Designing a nanobody against an antitoxin domain

The target was an antitoxin Xre/MbcA/ParS-like toxin-binding domain-containing protein: MDILKLDTKTQSNLTLQLFKILENWHLEDIEQLKLLDLYGVIKPRHLCLYKNLYKLFDFDERLIKRTEIILGVSESLGTTFPINKEYGAIWLKRPVKKFKHKTPLELMLSGDTGMMRVWYFLDCTQGWKN

The starting nanobody, numbered sequentially along its chain: QVQLVETGGGLVQAGGSLRLSCAASGNLDGVLAMGWFRQAPGKQRELVAAIYLSGFLQYADSVKGRFTISRDNTKGSVYLQMNSLKPEDTAVYYCAARFLLDDGRIYTYWGRGTQVTVSS

This is the structural model for those sequences.
Amino acid sequence: MDILKLDTKTQSNLTLQLFKILENWHLEDIEQLKLLDLYGVIKPRHLCLYKNLYKLFDFDERLIKRTEIILGVSESLGTTFPINKEYGAIWLKRPVKKFKHKTPLELMLSGDTGMMRVWYFLDCTQGWKN
Amino acid sequence: QVQLVETGGGLVQAGGSLRLSCAASGNLDGVLAMGWFRQAPGKQRELVAAIYLSGFLQYADSVKGRFTISRDNTKGSVYLQMNSLKPEDTAVYYCAARFLLDDGRIYTYWGRGTQVTVSS
Repeated sequence: MDILKLDTKTQSNLTLQLFKILENWHLEDIEQLKLLDLYGVIKPRHLCLYKNLYKLFDFDERLIKRTEIILGVSESLGTTFPINKEYGAIWLKRPVKKFKHKTPLELMLSGDTGMMRVWYFLDCTQGWKN
Repeated sequence: QVQLVETGGGLVQAGGSLRLSCAASGNLDGVLAMGWFRQAPGKQRELVAAIYLSGFLQYADSVKGRFTISRDNTKGSVYLQMNSLKPEDTAVYYCAARFLLDDGRIYTYWGRGTQVTVSS
């Protein structure tokens, strides 16, 4: 039996944490759905049902991966900007020279590869440090 | 509470192989990732390899192609196969596991470490 399977309680906690992060980044519902790879699957006007746990996500392997990266970026932003967490949200929306003047958010909205580039740029090991 | 116990460390000649094992015990609900870090004397602890719940893998550049992380989902165990070992791989190797706790925090449990010594 797979004892590393994501249980229902953990799925609910992840959902609440996920939307706390995405709302703190001041993302529109469409942007939130794109980061979750659920744009075109869930209509933006229905996203609130998932945010309040009235409906539950089916956490498949792809949604789990997107969630892991979003949590990781949030943790790395917190260590990068420890005093004012609003600076993390601002940084996501400002052009970066090493990203060929694209914003980190633009990279993340482009898919898995861009999301990983942002996380590695911020040092993906930061979330492992308590 | 979760406890992590590393085994498989030891002394090996350069070019040799070792297999590290990490046994996790306790309540594994909420596990998000498991991995291996190492710390050589006078250096900071560094990531060696990680395996995420989704199956996504990370490796340090210095070990790519030589080390392989794997897990046994039925036991909650994680392994590090270390081939083509170099003296530079000498370090204490720590198992680590990331969890989403009931209060919403993400927390990392660490093992006590196992010494790997690679002689020239």

All structures and binding effects here were computed rather than measured.

The first variant combined R to F at position 98 with L to I at position 100, and the predicted verdict was severe impairment. In CDR3, R98 had formed a salt bridge with target E75 and packed against target G127 and W128, while L100 met target N13 and L14. The variant could not be placed reliably, leaving no new contacts to interpret.

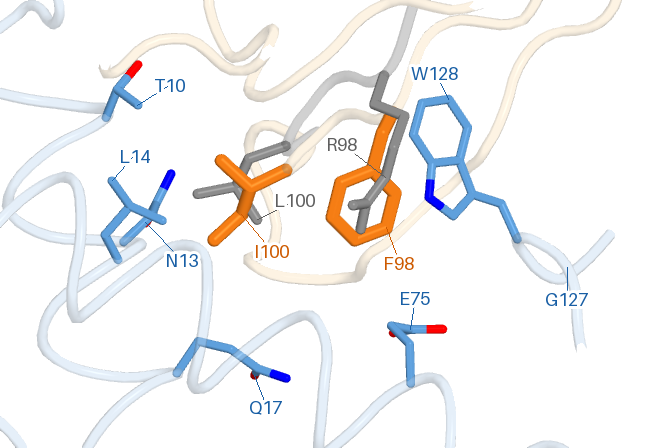
R to F at 98 and L to I at 100 near target L14, E75 and W128, with old side chains gray, new ones orange and target residues blue. These views use one predicted model apiece and draw its polar contacts as dashes; the description keeps to bonds found in a majority of the models.

With S to P at position 54 and G to S at position 104, the binder was predicted to grip far more loosely than the parent sequence. S54 in CDR2 had hydrogen-bonded to target E68, and the backbone of G104 to target Q17. No dependable pose emerged. Proline lacks both a hydroxyl and a backbone NH, which may have mattered, although the edits were not separated.

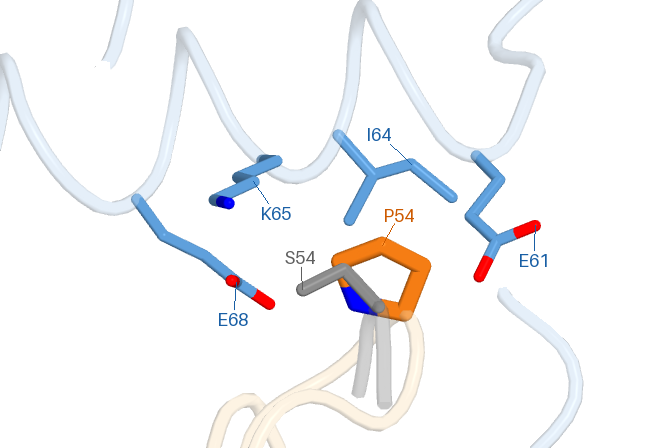
S to P at 54 near target K65 and E68, with the variant laid onto the earlier pose.

The binder bearing F to L at position 56 was predicted to stick better and became the parent sequence. F56 had rested against target K65 and M116. Leucine kept the M116 contact, and nearby binder Q58 reached target C124. An aliphatic side chain perhaps suited this helical surface better than a ring.

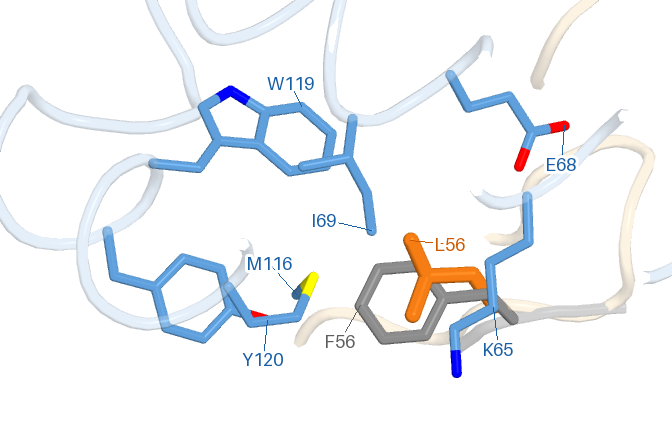
F to L at 56 near target K65 and M116.

For D to S at position 29 with Q to M at position 58, the computed verdict was improvement, and both were carried forward. D29 in CDR1 had faced the like charge of target D7, whereas serine hydrogen-bonded to it. M58 kept target C124 and exchanged target Y120 for W119, while binder Y52 gained packing against target W128. Relieved repulsion and better nonpolar packing could each have helped.

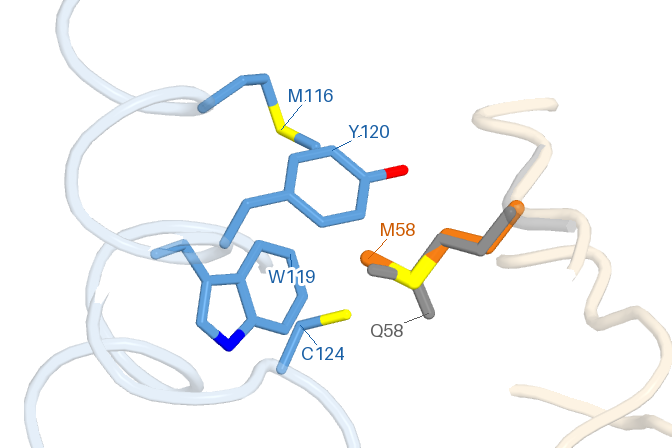
Q to M at 58 near target W119, Y120 and C124.

Once L to V at position 100 and D to T at position 103 were made, the predicted grip was about the same, so the parent sequence stayed. Valine kept target L14 and traded target N13 for T10. Neither residue at 103 made a lasting contact.

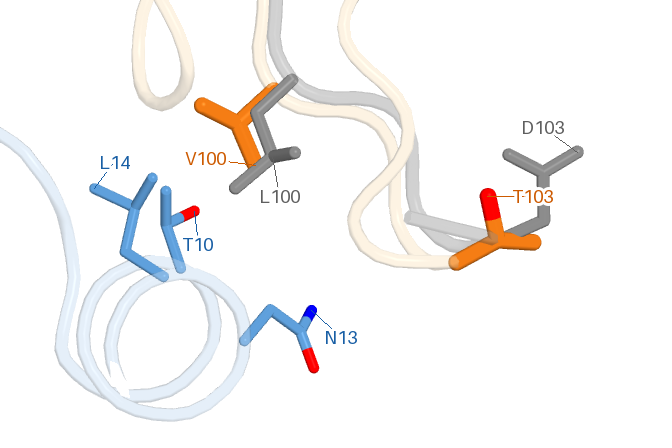
L to V at 100 and D to T at 103 near target T10, N13 and L14.

The variant bearing A to I at position 96 and L to V at position 100 was predicted to stick far worse. I96 touched target W128, as alanine had, and V100 again met target T10 and L14. However, binder T108 lost its hydrogen bond to the W128 backbone, R98 left target G127, and S29 lost its bond to target D7. Since V100 had just been tolerated, the likelier cause was isoleucine crowding the tryptophan.

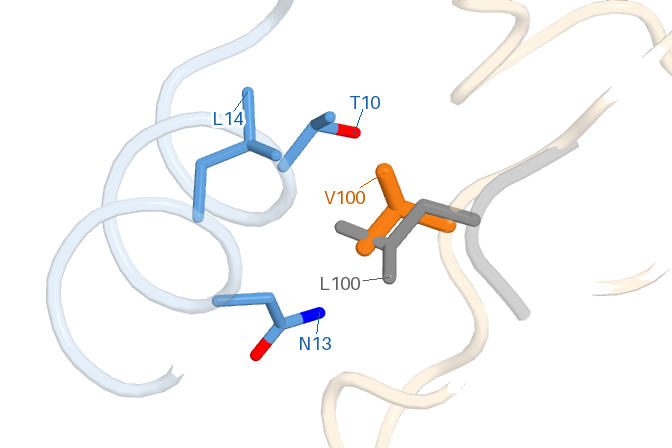
L to V at 100 near target T10, N13 and L14.

Introducing L to I at both positions 56 and 100 brought essentially no predicted change, and neither edit was kept. I56 added target K65 and I69 to its M116 contact, while I100 met target N13 and L14, as leucine had. Touching more residues did not itself improve the design.

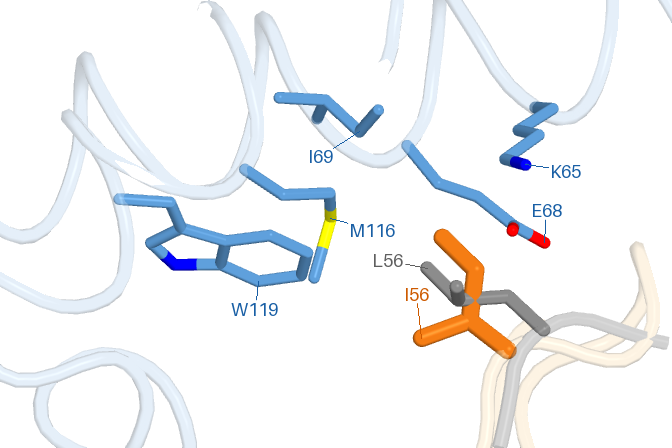
L to I at 56 near target K65, I69 and M116.

The next variant carried G to D at position 30, A to S at 96, L to F at 100 and L to N at 101, and its modelled grip was much looser. D30 hydrogen-bonded to target T10 but brought negative charge beside target D7. S96 still touched target W128, F100 met target T10 and L14, and N101 lost leucine's faint contact with target N13. Binder S29 and N73 lost hydrogen bonds to target D7 and I3, respectively, and Y52 lost its W128 packing. Repulsion was a plausible contributor, but no edit was isolated.

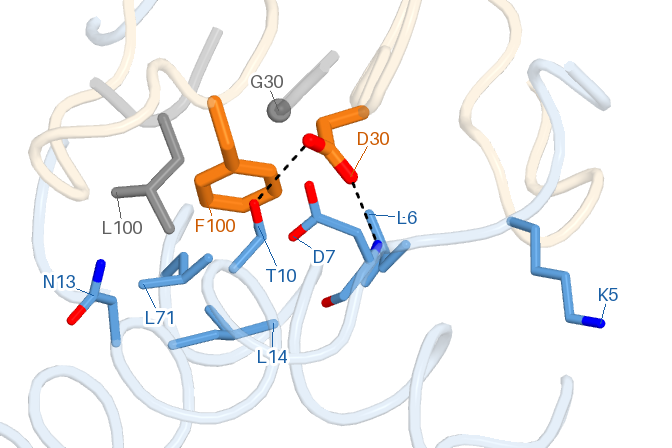
G to D at 30 and L to F at 100 near target D7, T10 and L14.

The binder with Y to F at position 52 and L to S at position 53 was expected to stick far worse than the parent sequence. Without the tyrosine hydroxyl, F52 lost its hydrogen bond to target W128, along with the packing there. S53 touched target I3 and added a hydrogen bond to target E68, but gave up leucine's nonpolar contacts with target L4, L6 and I64. The new polar contact apparently could not offset these losses.

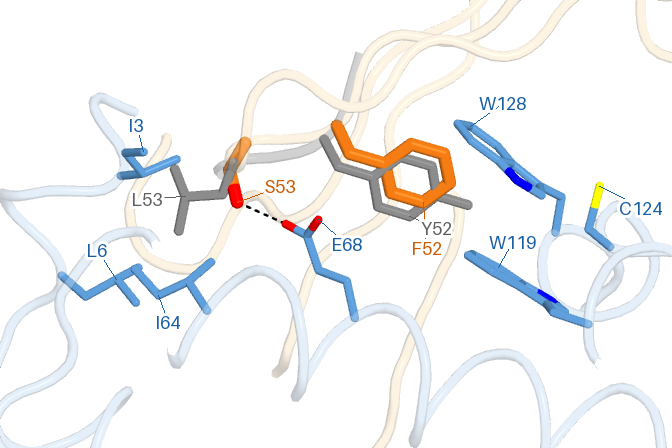
Y to F at 52 and L to S at 53 near target L6, I64, E68 and W128.

For L to F at position 32 with L to V at position 101, the predicted verdict was impairment. L32 had grazed target L14 and E68, but phenylalanine grazed only E68, and V101 lost the light touch on target N13. Binder S29 also lost its bond to target D7, and Y107 left target N130. These scattered changes did not single out a cause.

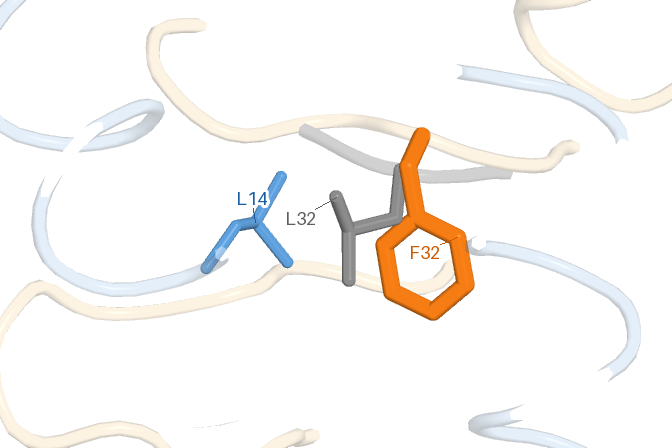
L to F at 32 near target L14.

Once A to D at position 50 and S to G at position 54 were made, the binder was predicted to hold far more loosely, with no trustworthy pose. A50 had lain against target W128, where burying a charge would probably be costly. Glycine also removed the hydroxyl that had bonded to target E68. Either edit could have been responsible.

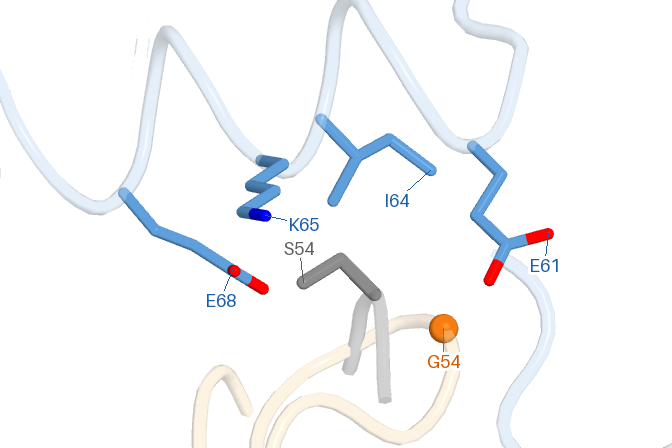
S to G at 54 near target K65 and E68, with the variant laid onto the earlier pose.

The binder bearing R to S at position 105 was predicted to stick about as well as the parent sequence, which was retained. Neither side chain engaged the target steadily. Binder L101 gained a backbone hydrogen bond to target N13, while G104 and T108 lost theirs to target Q17 and N130, respectively, suggesting that CDR3 could shift at little cost.

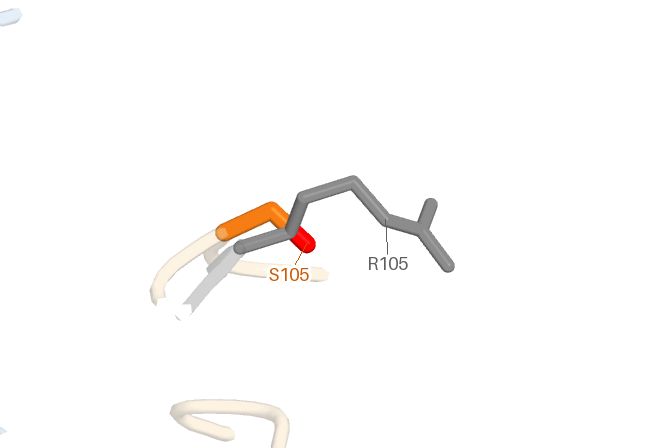
R to S at 105, with no target residue close enough to draw.

For L to I at position 100 alone, the computed verdict was no real change, and it was not kept. Isoleucine preserved the contacts with target N13 and L14. This tolerance pointed to F98 as the likely trouble in the first variant.

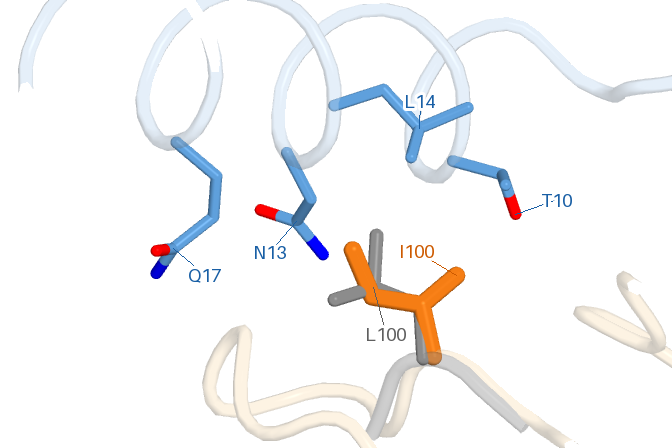
L to I at 100 near target N13 and L14.

With F to Y at position 99, L to V at 100, D to T at 103 and I to L at 106, the binder was predicted to grip more tightly and became the parent sequence. Position 99 still made no steady contact, V100 met target T10 and L14, and T103 brushed target N13 and Q17. L106 kept target L71 and added E75. Binder G104 lost its bond to target Q17, but in CDR1, L28 reached target L4 and S29 gained a backbone hydrogen bond with target D7. Because V100 and T103 together had been neutral, the gain probably involved Y99, L106 or the combination.

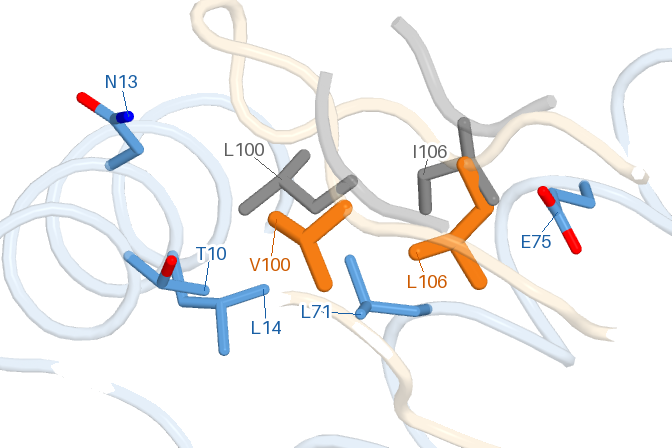
L to V at 100 and I to L at 106 near target T10, L14, L71 and E75.

The variant bearing R to L at position 98 was predicted to stick about equally well and was not adopted. Leucine kept the packing against target W128 but lost the salt bridge to target E75 and the contacts with target G127. The salt bridge thus seemed dispensable, and the earlier difficulty with phenylalanine more likely reflected its rigid ring than the missing charge.

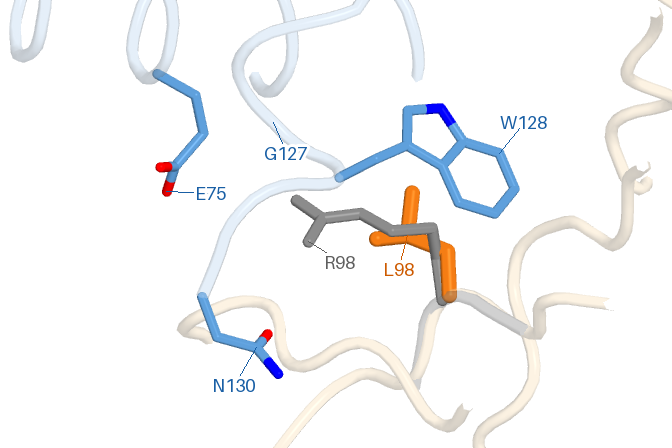
R to L at 98 near target E75, G127 and W128.

The best design carried S29, L56, M58, Y99, V100, T103 and L106, and was predicted, with a confidently modelled interface, to bind far better than the start: QVQLVETGGGLVQAGGSLRLSCAASGNLSGVLAMGWFRQAPGKQRELVAAIYLSGLLMYADSVKGRFTISRDNTKGSVYLQMNSLKPEDTAVYYCAARYVLDTGRLYTYWGRGTQVTVSS

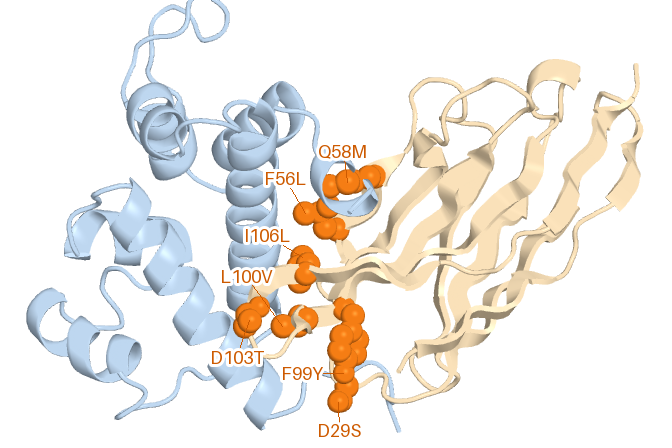
The final complex, with the target pale blue, the binder pale orange and side chains differing from the start as orange spheres.

Overall, the predictions favored a binder that enclosed target W128 with small alanines at 33, 50 and 96, supported by F37, Y52 and T108, with arginine or leucine at 98. In CDR2, they favored keeping the Y52 hydroxyl, nonpolar L53 against target L4, L6 and I64, and S54 bonded to target E68. Leucine or isoleucine suited position 56 beside target M116, and M58 lay against target W119 and C124. CDR1 and binder N73 held the target's N-terminal stretch, with neutral, polar S29 facing target D7. In CDR3, leucine, isoleucine or valine suited position 100 against target L14, and L106 covered target L71. Although mostly inferred from combined edits, the features to avoid were acidic residues near target D7, added bulk or negative charge around target W128, and loss of the side chains at binder positions 52 to 54.